Shaping a minibinder against a bacterial dehydratase

The target is a dehydratase from Alphaproteobacteria, possibly just one domain of it. Its site combines a helical surface bearing aromatic, aliphatic and arginine side chains with a loop rich in proline and glycine.

Target sequence: MAQWLEDIELGNRIDLGPWVMDEAEMIAFARKYDPQPLHIDPAAAALSPHGGVIASGWFIVACWMRAMIRQRMEQTAKYEKPESDSAGNGPKPQNGPSPGFLDMQWPTPVRPGDILTFTATTAEKILMKSRPQWGIIRSANEGFNQKGEQVLRFTGQGMVMRRPQ

Starting binder, 86 residues: GLDDLSPPERAFFAFALLMLDFFQYVASEFDSEELSEEIREFVASLLQSFVAGALRQIFGDEADEYEVRVFWEDGKFRLRIRRRDS

Predicted starting complex, target first:
Amino acid sequence: MAQWLEDIELGNRIDLGPWVMDEAEMIAFARKYDPQPLHIDPAAAALSPHGGVIASGWFIVACWMRAMIRQRMEQTAKYEKPESDSAGNGPKPQNGPSPGFLDMQWPTPVRPGDILTFTATTAEKILMKSRPQWGIIRSANEGFNQKGEQVLRFTGQGMVMRRPQ
Amino acid sequence: GLDDLSPPERAFFAFALLMLDFFQYVASEFDSEELSEEIREFVASLLQSFVAGALRQIFGDEADEYEVRVFWEDGKFRLRIRRRDS
């Protein structure tokens, strides 16, 4: 799963979904973690400019996370390593601690029944001056509803080891 | 200790713990005993990315004074926050 920084290709894209936004799940999540009336109270939300309950932005992120974890589990199961390759004597690529995402936004509200898809596209490689053995991969992460409207946007960041020289 | 934290510092750590708790809610869909070490490391990195990113987005430059780590230990994901050395 881990790759050397040099082996990661700009423009590589992961597509995730679809996910149907279930009203009961949206409200249950928000009651625990983001209990604003527009997320949990249909009557109050109906009087809002949105005209009804909308998803917590953090619920949308939770959906993205589940999709990414599921995709990674599928990739790991698909690519079983031969013993000789996995037992190689040379150095192996490693991921470092994530510095965290950047600039998360929720441009369009998400409503019950919306169908979400997400993309993650490798956008940038950055060499770390203070730690020259490491680089940062930045990804453009986006989510869309069934009308093609953007519901989630953020820059993901991962710390990735450079191939030894 | 925690008792020595200023009110803004207490809010920062409380929010970090809340972020981990609700992101761990996401992970609860997956049986933790069935997660391989590789998947556990991936999930920990993902959780760390979101806790750190959320803290920076909400608290701004104050978040940069702290190092945030998420890791698997004793059957669950744990959060460690430490002040960075200058």

The binder meets this site mainly through its first two helices. Every structure and outcome here is inferred from computer prediction, not measured. Each design mutates the incumbent, the best binder so far, and replaces it only by ranking higher.

What happens when binder valine 26 goes to isoleucine and glycine 53 to alanine?

Prediction: Computed binding goes down. Ile26 keeps target Ala62 and Met65 but loses Arg66. Ala53 only grazes the target loop, and nearby binder Ser49 loses its backbone hydrogen bond to target Phe101. Either enlargement may disturb the fit.

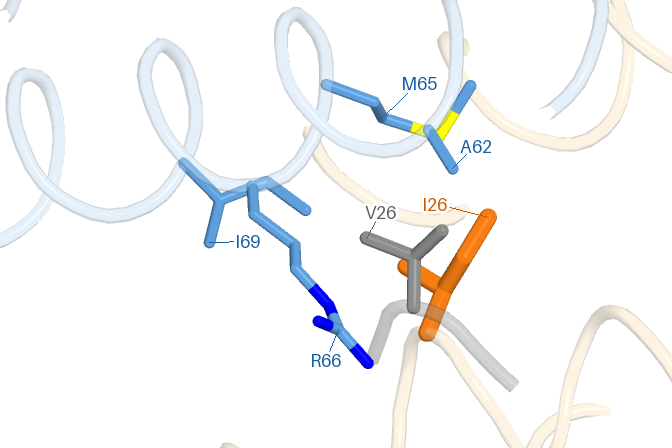
Valine 26 (gray) to isoleucine (orange), with target Ala62, Met65, Arg66 and Ile69 (blue). Each close-up shows one of several predicted models, with close polar atoms joined by dashes; the text follows the consensus of the predictions, so the two can differ.

What about valine 43 to leucine with arginine 56 to methionine?

Prediction: The design ranks lower. Leu43 still rests on target Ile69. Methionine cannot reproduce arginine's hydrogen bonds to the target backbone at Pro99 and Phe101, and contact with target Leu102 also goes, making position 56 the likelier cause.

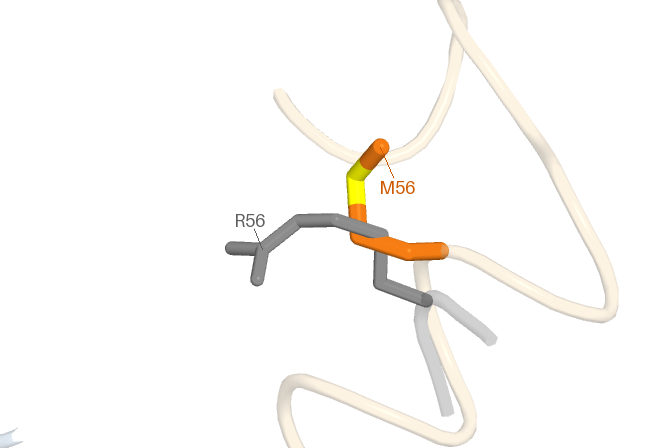
Arginine 56 to methionine, with the old binder overlaid on the new pose and no target residue near enough to draw.

How do serine 45 to asparagine and alanine 52 to valine fare?

Prediction: The modelled interaction gets stronger, and both mutations carry forward. The old residues scarcely reach the target loop. Asn45 now hydrogen-bonds to its backbone at Gly96 and Ser98 and touches its Pro97, while Val52 covers target Pro99 and Gly100. Extra reach may help at either position.

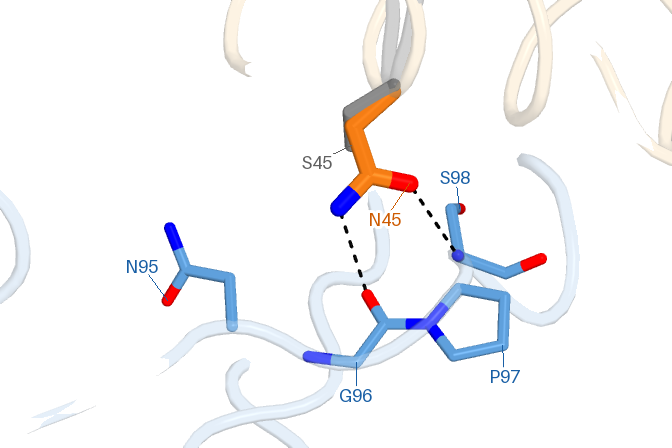
Serine 45 to asparagine, beside target Gly96, Pro97 and Ser98.

What follows from leucine 18 to lysine and isoleucine 39 to valine?

Prediction: Computed binding is essentially unchanged. Lys18 still leans on target Tyr33, plausibly through its hydrocarbon stem. The shorter Val39 gives up target Arg72 but retains Met73 and Thr76.

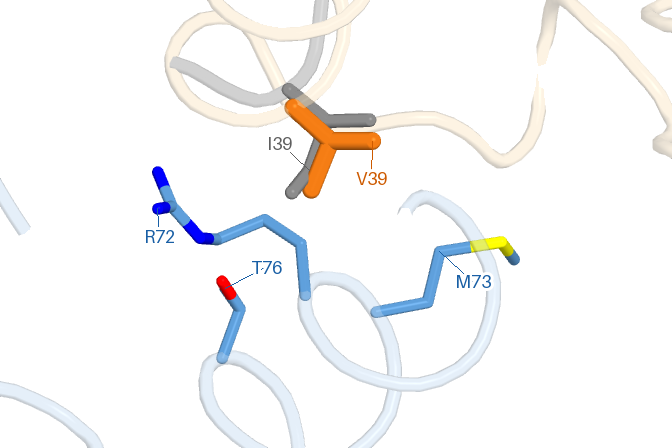
Isoleucine 39 to valine, beside target Arg72, Met73 and Thr76.

What if arginine 56 changes to leucine and arginine 69 to isoleucine?

Prediction: The modelled interaction gets weaker. Leu56 cannot hydrogen-bond to target Pro99 as arginine does, and Ile69 loses contact with target Pro97. Both mutations remove a hold on the loop, so either could be responsible.

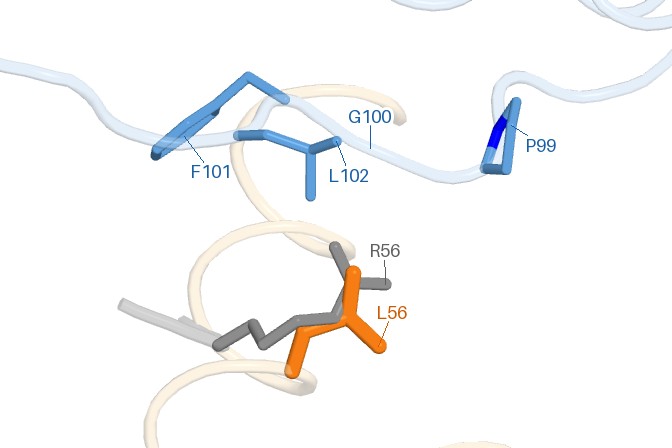
Arginine 56 to leucine, with target Pro99 through Leu102.

How does a design do with tyrosine 25 to isoleucine, phenylalanine 30 to leucine, arginine 56 to isoleucine and glutamine 57 to valine?

Prediction: It ranks far lower. Ile25 loses tyrosine's hydrogen bond to target Glu25 and its packing against target Phe29, Tyr33 and Arg66. Leu30 no longer reaches target Arg70, while Ile56 and Val57 forfeit hydrogen bonds to the loop backbone. These losses cannot be weighed separately.

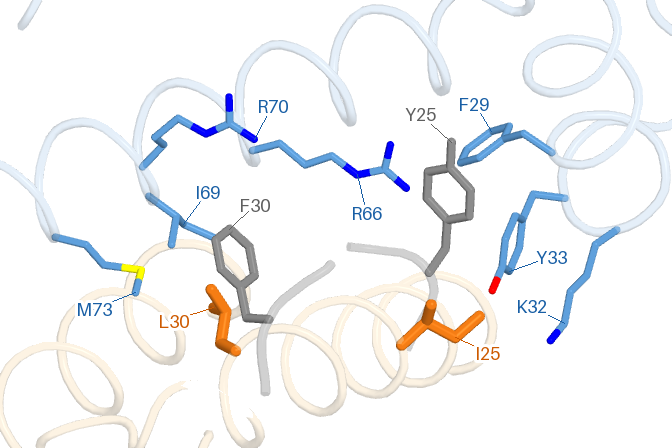
Phenylalanine 30 to leucine and tyrosine 25 to isoleucine, with target Phe29, Tyr33, Ile69, Arg70 and Met73.

What do glutamate 29 to aspartate and glutamate 38 to leucine do?

Prediction: The design ranks about level. Asp29 still touches target Arg66 but loses the salt bridges to it and Arg70, and Leu38 lets go of target Met1. These polar contacts appear dispensable, perhaps because water competes for them.

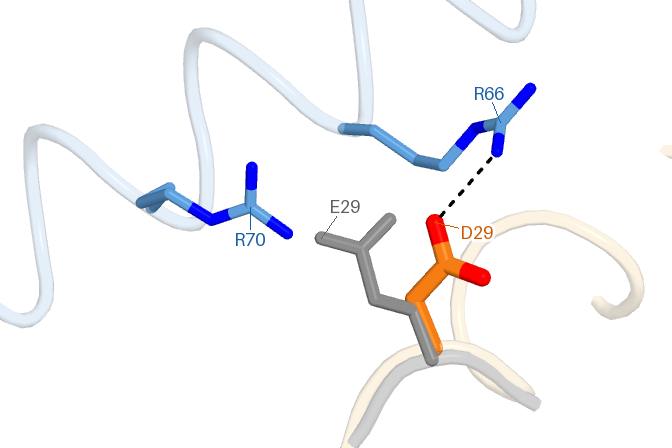
Glutamate 29 to aspartate, facing target Arg66 and Arg70.

And valine 52 to glutamate with glutamine 57 to lysine?

Prediction: Computed binding goes down sharply. Lys57 preserves the hydrogen bond to the target's Met104 backbone, though its packing moves to target Trp106. Glu52 only skims target Pro99 and Gly100, and binder Asn45 and Gln48 lose hydrogen bonds to target Ser98. A carboxylate may be unwelcome beside the loop's carbonyl oxygens.

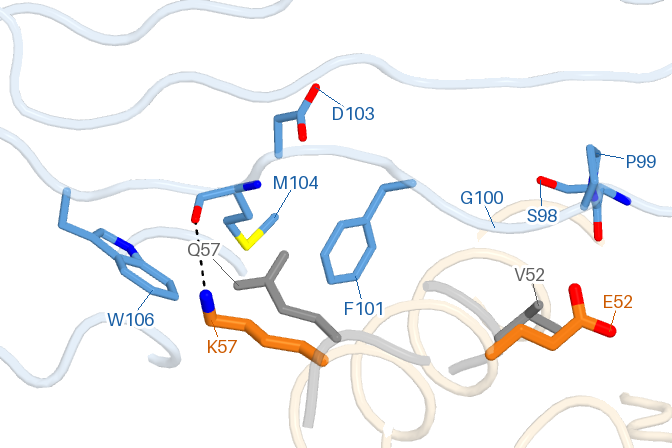
Glutamine 57 to lysine and valine 52 to glutamate, with target Pro99, Gly100, Met104 and Trp106.

What comes of glutamate 29 to leucine, valine 52 to glutamate, aspartate 61 to glycine and glutamate 65 to arginine?

Prediction: The modelled interaction gets much weaker. Binder positions 61 and 65 have no stable target contact before or after. Leu29 drops the salt bridges to target Arg66 and Arg70, a loss tolerated with aspartate. Suspicion therefore falls on Glu52, which again gives up valine's packing against the loop.

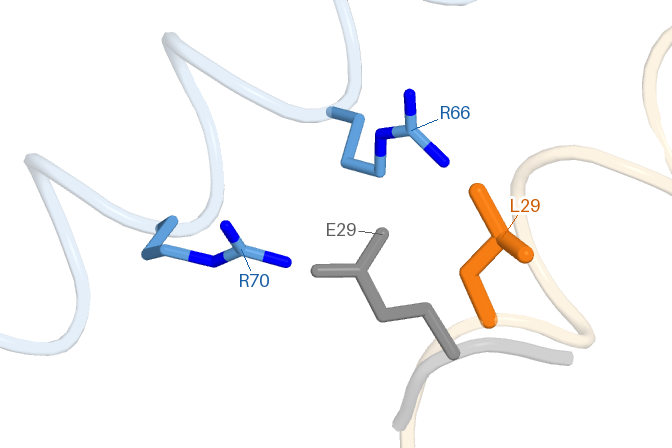
Glutamate 29 to leucine, facing target Arg66 and Arg70.

Where do phenylalanine 22 to isoleucine and phenylalanine 23 to arginine lead?

Prediction: This design ranks higher and becomes the incumbent. Ile22 keeps target Phe29 and Tyr33 but releases Ala62 and Met65. Position 23 has no lasting contact on either side of this change. Binder Tyr25 gains packing against target Glu25 and Phe59, and binder Arg56 regains its bond to target Phe101. The binder may settle differently, but the mutated residues' own contacts do not explain the gain.

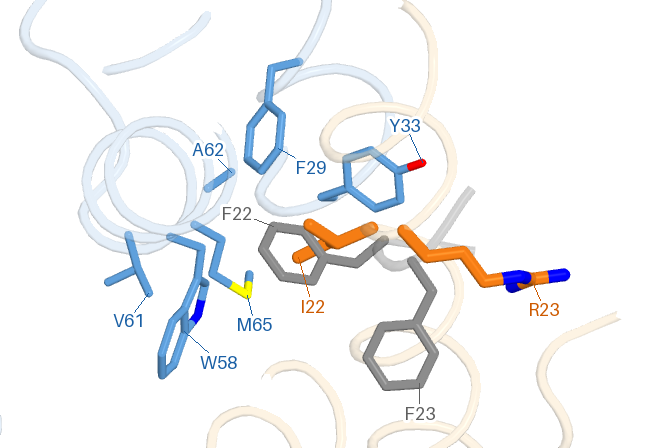
Phenylalanine 22 to isoleucine and phenylalanine 23 to arginine, with target Phe29, Tyr33, Trp58 and Met65.

What is the effect of tyrosine 25 to phenylalanine, leucine 46 to valine, phenylalanine 50 to glutamine and valine 52 to serine?

Prediction: Computed binding is greatly reduced. Lacking the hydroxyl, Phe25 loses hydrogen bonds to target Glu25 and Arg66 and rests against the latter alone. Val46 loses target Ile69, and Ser52 hardly meets the loop. Gln50 stays in contact but puts a polar amide among target Val61, Trp64 and Met65, probably at a cost.

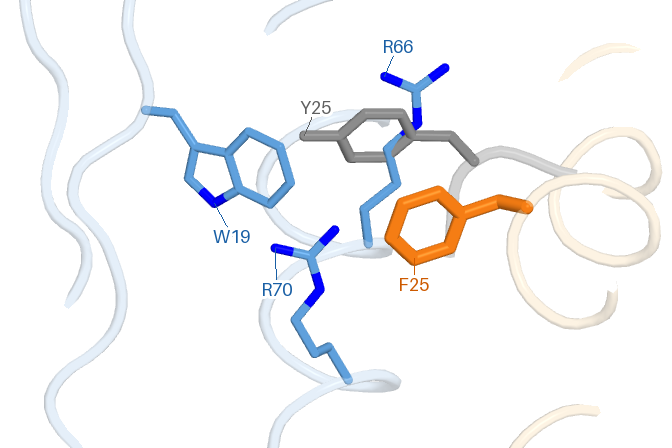
Tyrosine 25 to phenylalanine, with the old binder overlaid on the new pose, near target Trp19, Arg66 and Arg70.

How about glutamate 38 to glycine and leucine 46 to isoleucine?

Prediction: The design ranks far lower. Leu46 touches target Trp64, Met65 and Ile69, whereas Ile46 keeps only Met65, suggesting that branching near the backbone fits poorly. Gly38 loses target Met1, a loss tolerated earlier, though glycine may also loosen the binder's helix.

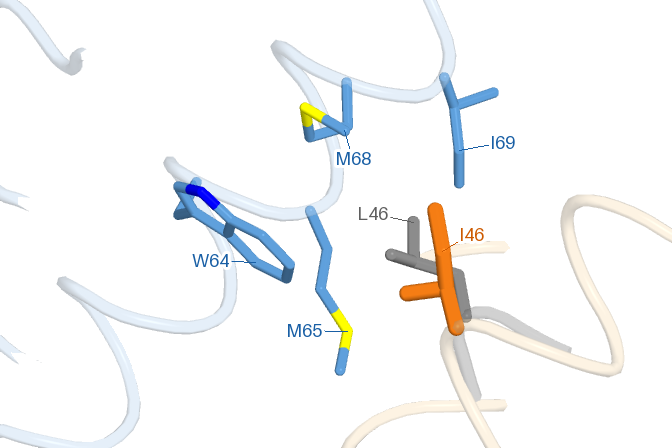
Leucine 46 to isoleucine, among target Trp64, Met65, Met68 and Ile69.

What results from phenylalanine 15 to histidine, arginine 23 to threonine, aspartate 31 to proline and serine 49 to glycine?

Prediction: Computed binding goes up, and all four mutations join the incumbent. His15, Thr23 and Pro31 make no consistent target contact. Gly49 sheds serine's hydrogen bond to target Ser98 but keeps the backbone bond to target Phe101, while binder Ile22 picks up target Trp58. The contacts offer no clear explanation.

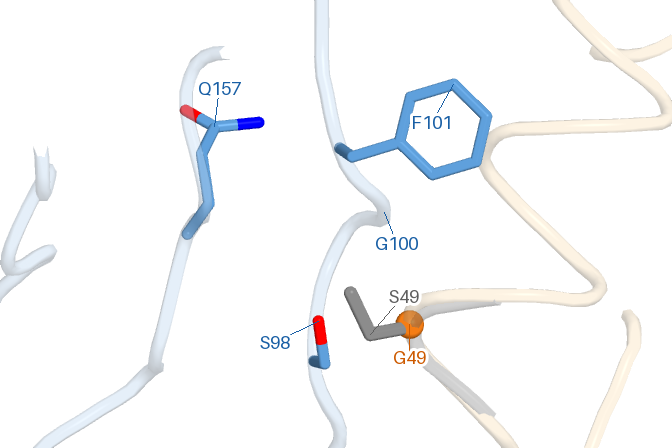
Serine 49 to glycine, with target Ser98, Gly100 and Phe101.

What happens with glutamate 29 to glutamine, glutamine 48 to histidine, valine 52 to methionine and alanine 54 to lysine?

Prediction: The modelled interaction stays about the same. Gln29 trades salt bridges for a hydrogen bond to target Arg66, His48 preserves the bond to target Ser98, and Met52 still covers target Pro99. Lys54 loses alanine's contacts with target Trp58 and Phe101, possibly offset as binder His15 and Met19 meet that tryptophan.

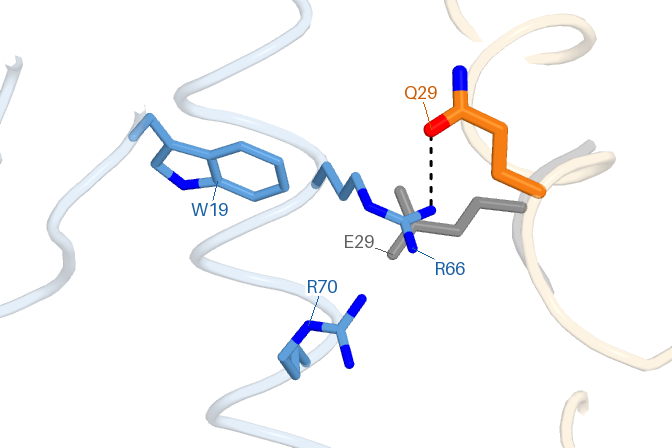
Glutamate 29 to glutamine, near target Trp19, Arg66 and Arg70.

What if phenylalanine 30 goes to valine and phenylalanine 50 to alanine?

Prediction: Computed binding goes down steeply. Phe30 spans target Arg66, Ile69, Arg70 and Met73, but valine reaches only the last. Ala50 keeps target Met65 and loses Trp58 and Val61. Both smaller side chains probably leave hydrophobic surface uncovered.

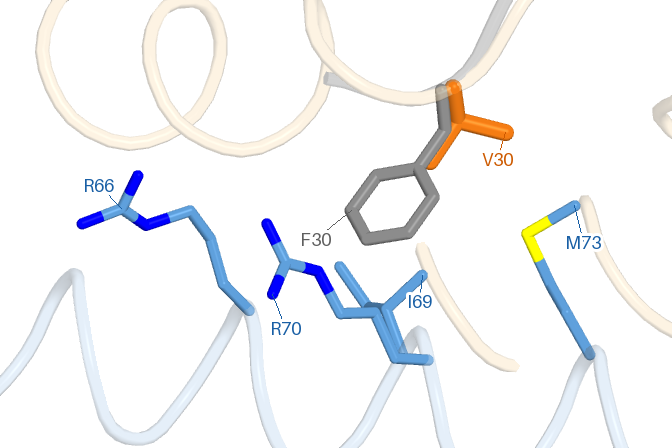
Phenylalanine 30 to valine, with target Arg66, Ile69, Arg70 and Met73.

How do histidine 15 to tyrosine, asparagine 45 to serine, arginine 56 to lysine and glutamine 57 to glutamate fare?

Prediction: The design roughly ties with the incumbent. Ser45 loses asparagine's bonds to the loop and Glu57 leaves target Met104, while Tyr15 gains target Trp58, perhaps compensating. Lys56 maintains the bond to target Pro99, suggesting that another long hydrogen-bond donor can serve.

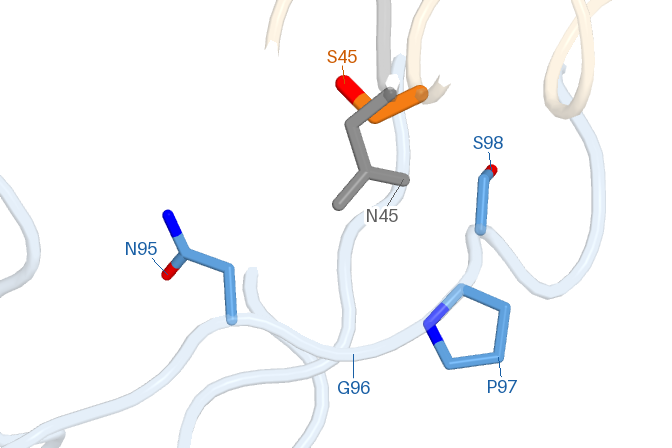
Asparagine 45 to serine, beside target Gly96, Pro97 and Ser98.

What about asparagine 45 to serine, glycine 49 to serine, isoleucine 58 to leucine and lysine 76 to glutamate?

Prediction: Computed binding holds about steady. Ser45 again loses the bonds to target Gly96 and Ser98, but Ser49 adds bonds to target Ser98 and Phe101, a possible even trade. Binder positions 58 and 76 have little or no target contact either way.

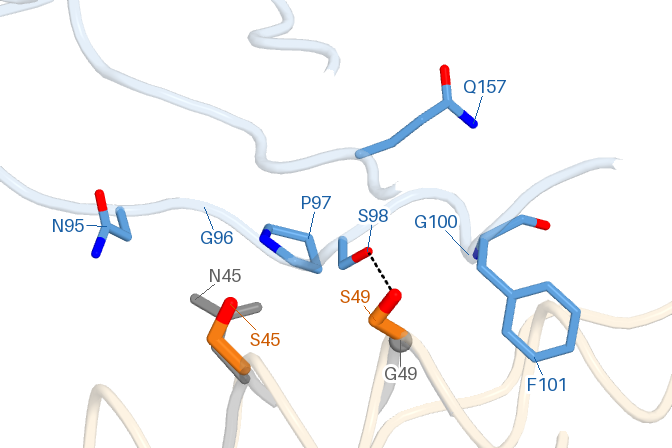
Glycine 49 to serine and asparagine 45 to serine, with target Gly96, Ser98 and Phe101.

What follows from tyrosine 25 to glutamate, glutamate 29 to tyrosine, phenylalanine 30 to serine and glutamate 38 to aspartate?

Prediction: The modelled interaction gets far weaker. Binder Glu25 pairs with target Lys32 but abandons target Phe29, Ala62 and Arg66. Tyr29 loses the salt bridges, and Ser30 retains only target Met73. Asp38 gains bonds to target Arg72 and Thr76, yet the new polar contacts apparently cannot replace the aromatic packing.

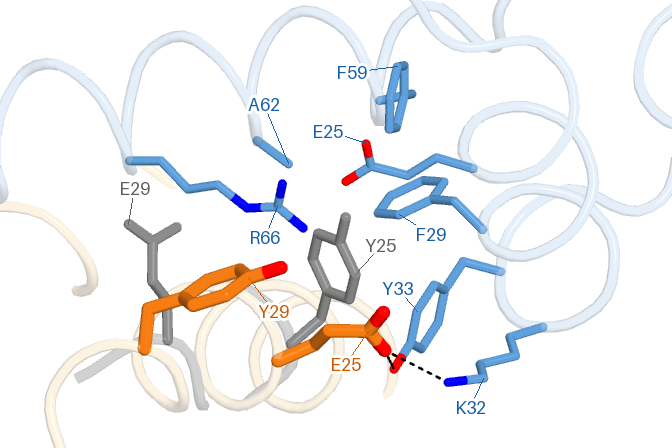
Tyrosine 25 to glutamate and glutamate 29 to tyrosine, with target Phe29, Lys32, Tyr33 and Arg66.

The best design overall ranks far higher than the start in predicted binding. It carries phenylalanine 15 to histidine, phenylalanine 22 to isoleucine, phenylalanine 23 to threonine, aspartate 31 to proline, serine 45 to asparagine, serine 49 to glycine and alanine 52 to valine.

Final sequence: GLDDLSPPERAFFAHALLMLDITQYVASEFPSEELSEEIREFVANLLQGFVVGALRQIFGDEADEYEVRVFWEDGKFRLRIRRRDS

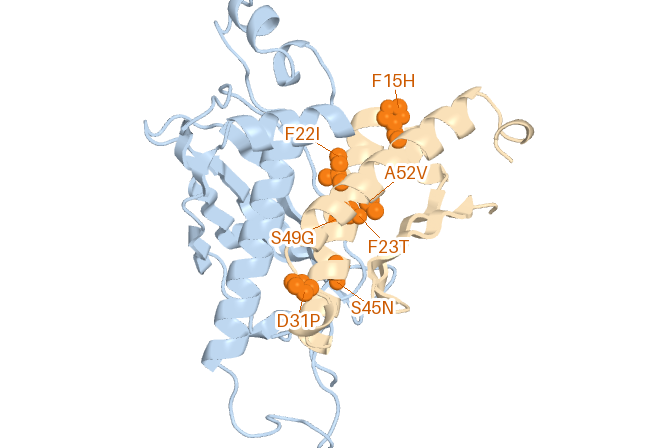
The final complex, with the target pale blue, the binder pale orange and side chains that differ from the start as orange spheres.

Because mutations always come in groups, lessons about single positions remain inferences. Against the target's helices, the predictions favor large, well-fitted binder side chains: Tyr25 with both ring and hydroxyl, Phe30 across target Ile69 and Met73, Leu46 beside target Trp64, and Phe50 against target Trp58, Val61 and Met65. Along the target's loop, they favor a hydrophobic residue at binder position 52, a long donor such as arginine or lysine at 56, and hydrogen bonds to the loop backbone from around 45, 48 and 49. Salt bridges from binder position 29 appear optional. For predicted binding, avoid shrinking the binder's aromatics at 25, 30 and 50, placing valine or isoleucine at 46, putting glutamate at 52, or leaving 56 without a side-chain donor.